# Designing a minibinder for a Lacticaseibacillus prebacteriocin

Target prebacteriocin: MTDKRETLMSMLSKAYANPTIKAEPALRALIETNAKKVDEGDDDKAYVTAVTQLSHDISKYYLIHHAVPEELVAVFNYIKKDVPAADIDAAHYRAQALAAGLIAIPIVWGH

Starting minibinder: QQSDEEIEYQLYDLAMAVYAAKGNPDDELRRQVRGAYERYKDSDNPDIRELAAQLMELLEAQQ

Predicted structure:
Amino acid sequence: MTDKRETLMSMLSKAYANPTIKAEPALRALIETNAKKVDEGDDDKAYVTAVTQLSHDISKYYLIHHAVPEELVAVFNYIKKDVPAADIDAAHYRAQALAAGLIAIPIVWGH
Amino acid sequence: QQSDEEIEYQLYDLAMAVYAAKGNPDDELRRQVRGAYERYKDSDNPDIRELAAQLMELLEAQQ
Repeated sequence: MTDKRETLMSMLSKAYANPTIKAEPALRALIETNAKKVDEGDDDKAYVTAVTQLSHDISKYYLIHHAVPEELVAVFNYIKKDVPAADIDAAHYRAQALAAGLIAIPIVWGH
Repeated sequence: QQSDEEIEYQLYDLAMAVYAAKGNPDDELRRQVRGAYERYKDSDNPDIRELAAQLMELLEAQQ
């Protein structure tokens, strides 16, 4: 866990140093706020909480602006496997089962 | 049971993941997007319906 946090902080620092990102207040605030949360966390739960919020902040920026700087794309790809997918597990399971033909519930026609 | 806000953030993350794939989403991501679309395309929440539709359109634009 410590190696992941250290790597993430390095990636956020690199993104923060980019002049294009630095010039945009929304991107500066995104990085500053999330870097503080990542740096303050000392255990696995704190790390998961921080990267979940960071993932959501990047995704929200994407939906508003229709683009994300490459440095933040790299951050997103780095953290996404640590962001819980449990909130969409039903959607994921259903799609896999339907694609594989594993869901076959009898339907009584004309009831 | 997830709140609507949690569902929206999950759909946001999927859309970002498709964007981050640079036109080459892997099979797992494609399945996740299709699953999310099927799950939420008929949601009672119009914002969630719209996000699900946009997510599927984004995936289809990869072709």

The target site is largely helical. It offers nonpolar side chains such as Ile58, Tyr62, Leu63, Val68, Val73 and Phe76, alongside polar Ser55, His56, Ser59 and Glu70. The binder meets it mainly through its first helix.

All structures and outcomes here come from computation, not measurement. Each mutant carries substitutions in the binder and is compared with the reference, the best design so far.

## Mutant 1

Q: What does methionine 16 to glutamine do?

A: It gives a far poorer predicted binder, with no reliable pose. Met16 nestles among target Ile58, Ser59, Tyr62, Val68, Val73 and Phe76. A polar amide is probably costly to bury in such greasy surroundings.

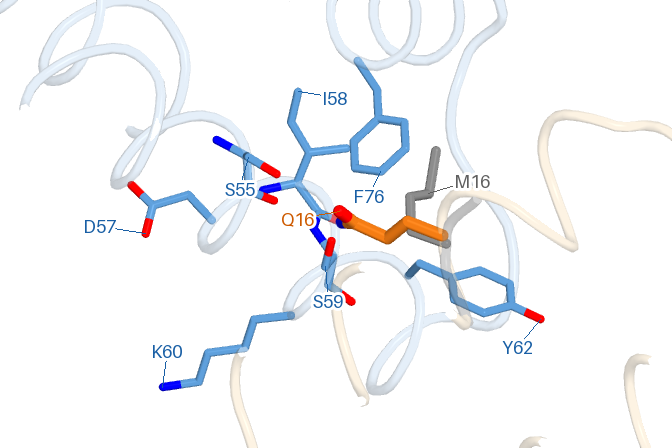
Methionine 16 to glutamine, overlaid on the earlier pose near target Ile58, Tyr62 and Phe76, with the old side chain gray, the new orange and the target blue. In every panel, a dashed line is a polar contact in that particular model; the text follows the consensus of the predictions, so the two can differ.

## Mutant 2

Q: What about glutamate 6 to aspartate with tyrosine 12 to phenylalanine?

A: This is a much poorer predicted binder that cannot be placed confidently. In the reference, Tyr12 rests against target Ser59 and Leu63, while Glu6 has no steady partner. These contacts do not explain so large a loss.

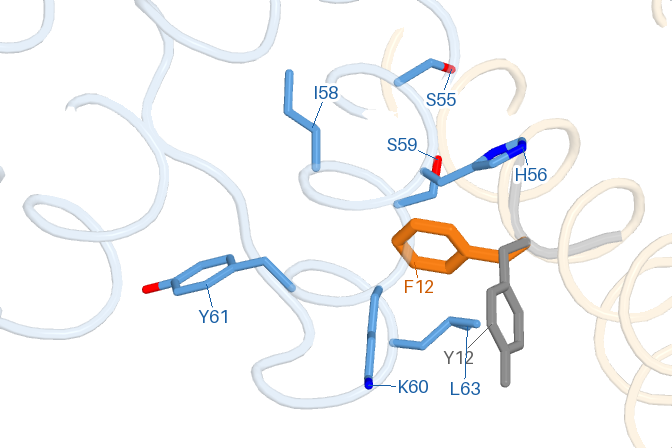
Tyrosine 12 to phenylalanine, overlaid on the earlier pose near target Ser59 and Leu63.

## Mutant 3

Q: How does methionine 16 to phenylalanine fare?

A: The result is a far poorer predicted binder, its position uncertain. Greasiness alone seems insufficient: a rigid ring may not fit where flexible methionine threads between target Ile58, Tyr62 and Phe76.

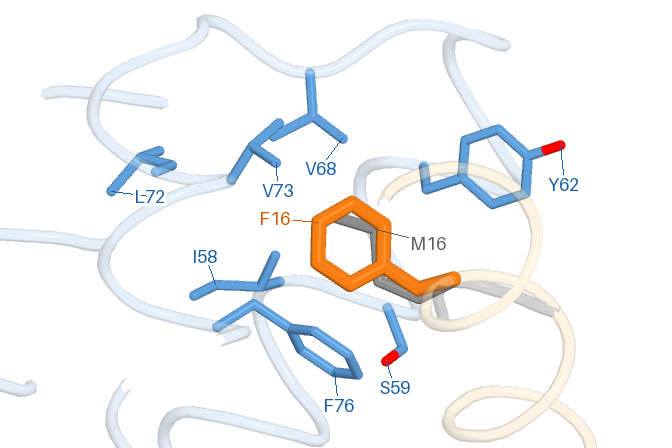
Methionine 16 to phenylalanine, overlaid on the earlier pose near target Tyr62, Val73 and Phe76.

## Mutant 4

Q: What comes of glutamine 2 to histidine, methionine 16 to glutamine, arginine 34 to tyrosine and leucine 51 to glutamine?

A: They make a much poorer predicted binder, without a dependable pose. Gln2 and Arg34 have no steady target contact, and Leu51 only grazes target Leu63. Losing Met16 could suffice, as in mutant 1.

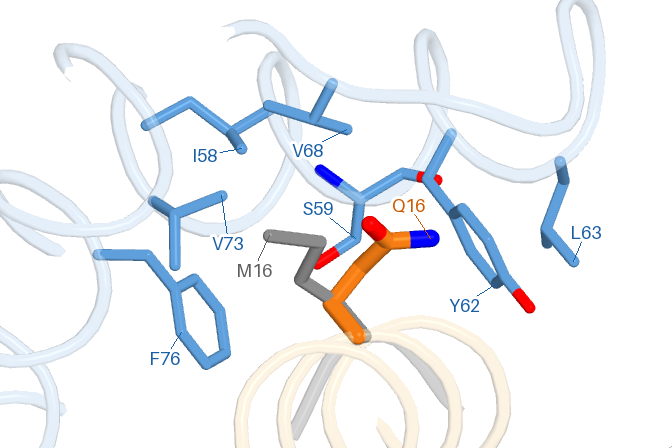
Methionine 16 to glutamine, overlaid on the earlier pose near target Ile58, Val68 and Phe76.

## Mutant 5

Q: What follows from tyrosine 9 to alanine?

A: The mutant is about as good a predicted binder, so the starting design remains the reference. The pose shifts, and alanine touches target His56 as tyrosine does, suggesting the ring contributes little.

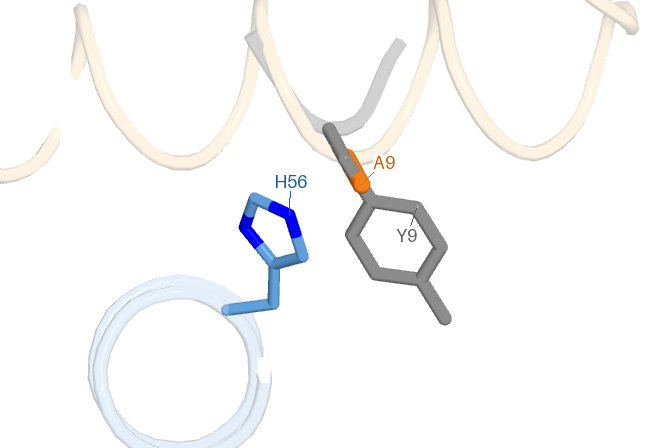
Tyrosine 9 to alanine, beside target His56.

## Mutant 6

Q: What do tyrosine 9 to methionine and aspartate 13 to phenylalanine do?

A: They yield a better predicted binder, the new reference. In a shifted pose, Met9 keeps the contact with target His56. Position 13 trades hydrogen bonds to target Ser55, His56 and Ser59 for packing against Ser55, Phe76, Lys80 and Val83. Covering nonpolar surface may outweigh those bonds, though neither substitution is tested alone.

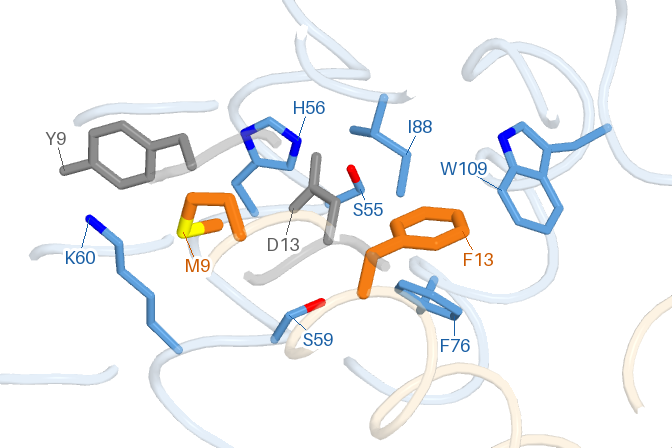
Aspartate 13 to phenylalanine and tyrosine 9 to methionine, near target Ser55, His56 and Phe76.

## Mutant 7

Q: What about methionine 9 to tyrosine, phenylalanine 13 to aspartate, methionine 16 to leucine and lysine 22 to arginine?

A: A far poorer predicted binder results, with no trustworthy pose. The first two substitutions undo mutant 6, and the last alters the salt-bridge partner of target Glu70. Branched leucine may fit the Met16 pocket badly, but the effects cannot be separated.

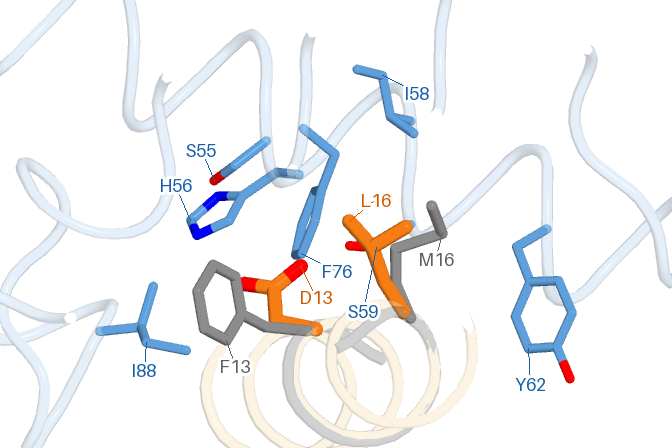
Methionine 16 to leucine and phenylalanine 13 to aspartate, overlaid on the earlier pose near target Ser55, Ile58 and Phe76.

## Mutant 8

Q: How do alanine 15 to tyrosine and methionine 16 to valine fare?

A: This too is a much poorer predicted binder, with no convincing placement. Tyrosine may crowd target Tyr62, which Ala15 lies against, while valine may be too short to fill methionine's pocket.

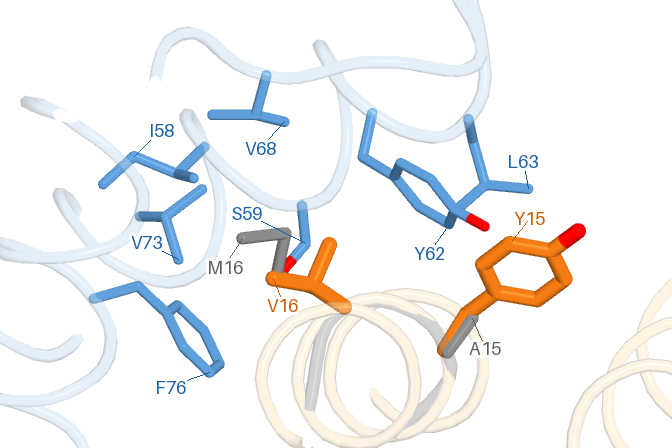
Methionine 16 to valine and alanine 15 to tyrosine, overlaid on the earlier pose near target Tyr62 and Phe76.

## Mutant 9

Q: What happens with glutamate 5 to leucine and phenylalanine 13 to tyrosine?

A: The pair gives a poorer predicted binder. As the pose moves, Leu5 brushes target Leu102 and binder Glu6 meets target Arg94. Tyr13 keeps target Phe76 but loses Ser55, Lys80 and Val83, perhaps because its hydroxyl is awkward to accommodate.

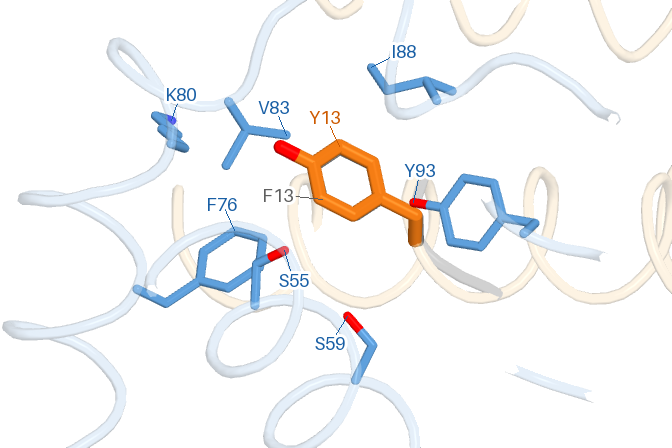
Phenylalanine 13 to tyrosine, with the old binder overlaid on the new pose near target Phe76, Lys80 and Val83.

## Mutant 10

Q: What about glutamate 5 to tryptophan, glutamate 6 to aspartate, phenylalanine 13 to tyrosine and lysine 22 to arginine?

A: Together they make a poorer predicted binder, in a shifted pose. Positions 5 and 6 make no steady target contact, and Arg22 preserves the salt bridge to target Glu70. Tyr13 retains target Ser55, Phe76 and Val83, exchanging Lys80 for Ile88. Tyr13 is shared with mutant 9, making it a suspect, although the contacts show no obvious defect.

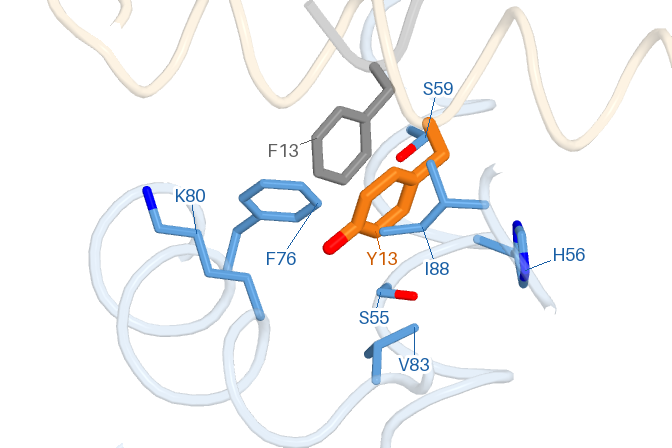
Phenylalanine 13 to tyrosine, near target Phe76, Val83 and Ile88.

## Mutant 11

Q: What does alanine 15 to glycine do?

A: It produces a poorer predicted binder. The pose changes, and packing against target Tyr62 dwindles to a faint touch. Alanine's methyl group probably both supplies that contact and steadies the helix.

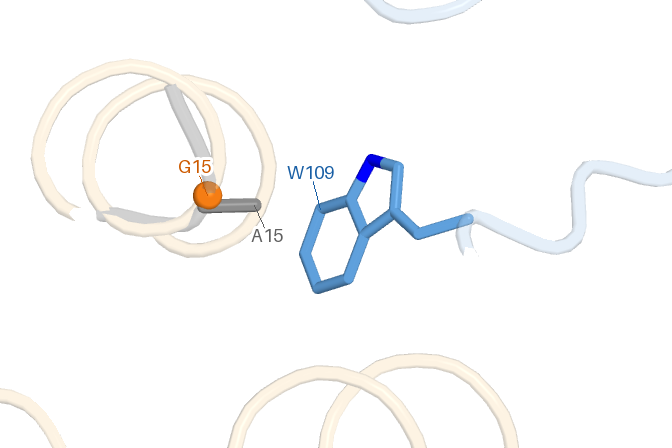
Alanine 15 to glycine, with the old binder overlaid on the new pose and target Trp109 drawn.

## Mutant 12

Q: How do tyrosine 12 to arginine and alanine 17 to serine fare?

A: The mutant is a better predicted binder and becomes the reference. Arg12 keeps target Lys60 and Leu63 but loses Ser59 in this model, and Ser17 meets target Phe76 more lightly than alanine. Arginine's long stem can pack in place of a ring, but the contacts leave the gain unexplained.

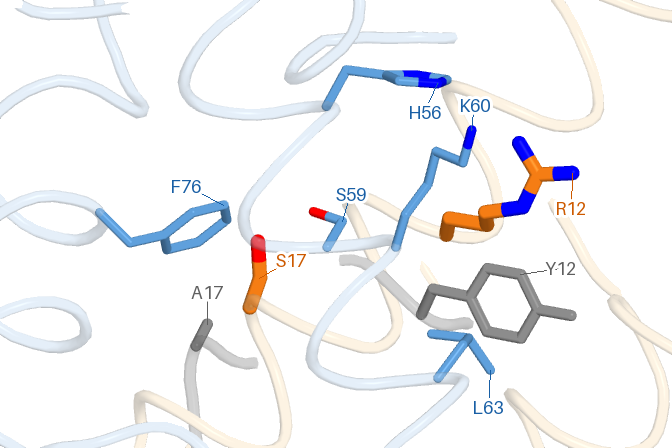
Tyrosine 12 to arginine and alanine 17 to serine, near target Lys60, Leu63 and Phe76.

## Mutant 13

Q: What follows from phenylalanine 13 to isoleucine?

A: A poorer predicted binder emerges. Phe13 reaches target Ser55, Phe76, Lys80, Val83 and Ala86, whereas Ile13 touches only His56, and binder Gln10 picks up Ala86. The shorter, branched side chain apparently cannot span the patch.

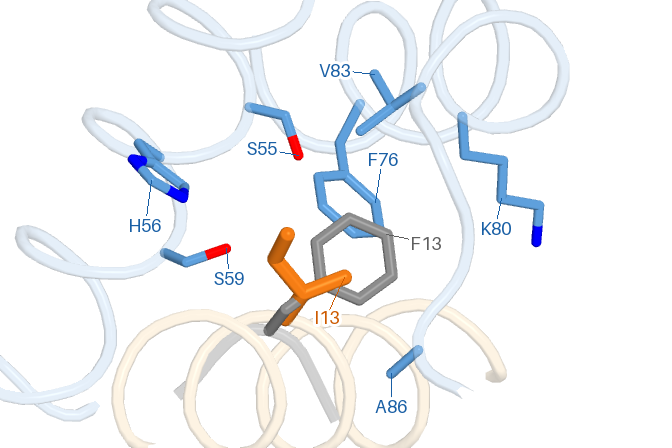
Phenylalanine 13 to isoleucine, near target His56, Phe76 and Val83.

## Mutant 14

Q: What does glutamine 2 to leucine do?

A: This substitution makes a better predicted binder and is carried forward. Gln2 has no steady partner, but Leu2 lies against target Tyr93, plausibly adding a hydrophobic foothold. The pose also shifts, and binder Gln10 contacts target Ala86.

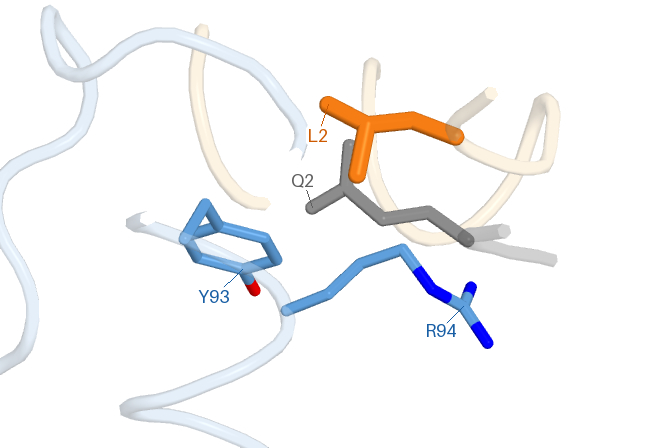
Glutamine 2 to leucine, near target Tyr93 and Arg94.

## Mutant 15

Q: What comes of glutamine 1 to serine, glutamine 10 to tyrosine, aspartate 47 to glutamate and leucine 58 to isoleucine?

A: They give a better predicted binder, and all are kept. Position 10 moves from target Ala86 to Ile88, a suitable nonpolar partner for a ring. Binder Ile58 still meets target Tyr62, position 1 loses faint contacts with target Ala90 and Arg94, and position 47 still has no steady partner. Tyr10 may help, but its share is not isolated.

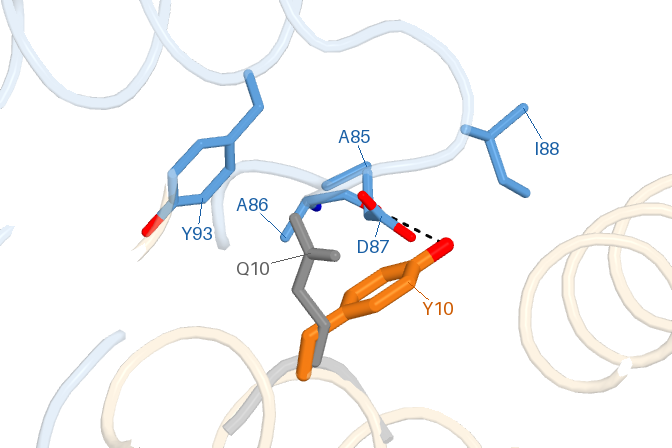
Glutamine 10 to tyrosine, near target Ala86 and Ile88.

## Mutant 16

Q: What about proline 25 to valine with glutamine 54 to glutamate?

A: This is a comparable predicted binder, so the reference stands. Position 25 still has no steady contact, and Glu54 skims target Leu63 and His66. Binder Tyr10 gains target Ala85 while binder Ala15 loses target Tyr62, changes that may offset each other.

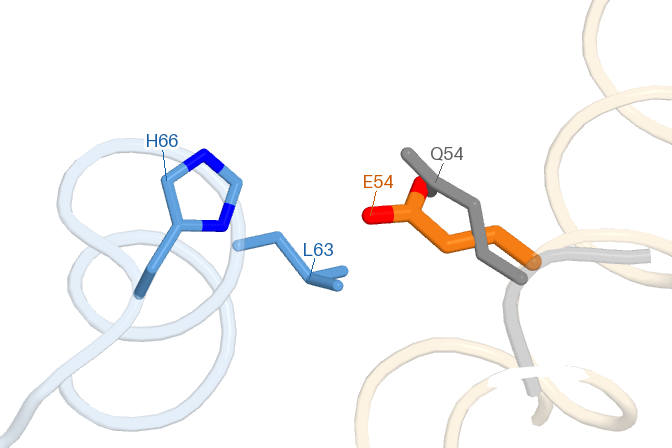
Glutamine 54 to glutamate, near target Leu63 and His66.

## The final design

Mutant 15 is the best overall, a far better predicted binder than the start, with a confidently modelled interface. It combines the substitutions of mutants 6, 12, 14 and 15.

Final sequence: SLSDEEIEMYLRFLAMSVYAAKGNPDDELRRQVRGAYERYKDSDNPEIRELAAQLMEILEAQQ

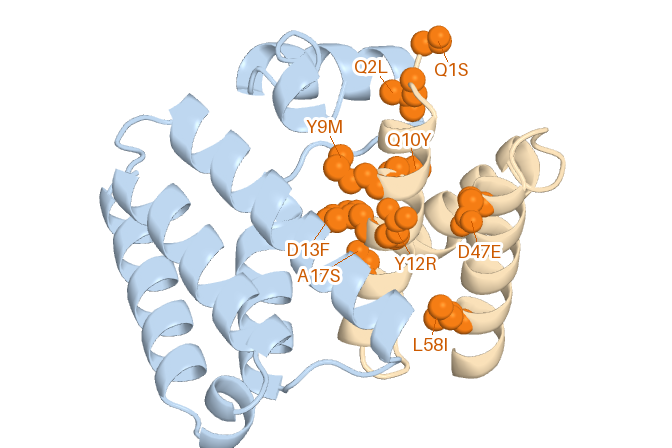
The final complex, with the target pale blue, the binder pale orange and side chains that differ from the start as orange spheres.

## What the target wants

The predictions favor a helix anchored by two nonpolar side chains: flexible Met16 among target Ile58, Tyr62, Val68, Val73 and Phe76, and aromatic Phe13 against target Phe76, Lys80 and Val83.

Around these, they favor small Ala15 against target Tyr62 and accommodate long Arg12 along target Leu63 and aromatic Tyr10 on target Ile88. Leu2 helps when introduced, though its contact is absent from the final model, and position 9 seems tolerant.

The final design also retains binder Tyr19, which packs against target Tyr62 and hydrogen-bonds to the Val68 backbone, Ala20 against target Phe76, and the salt bridge from Lys22 to target Glu70. None of these is varied alone.

The predictions argue against glutamine or phenylalanine at binder position 16, isoleucine at 13 and glycine at 15. Leucine or valine at 16 and tyrosine at 13 or 15 also look unfavorable, though they appear only in combination with other substitutions.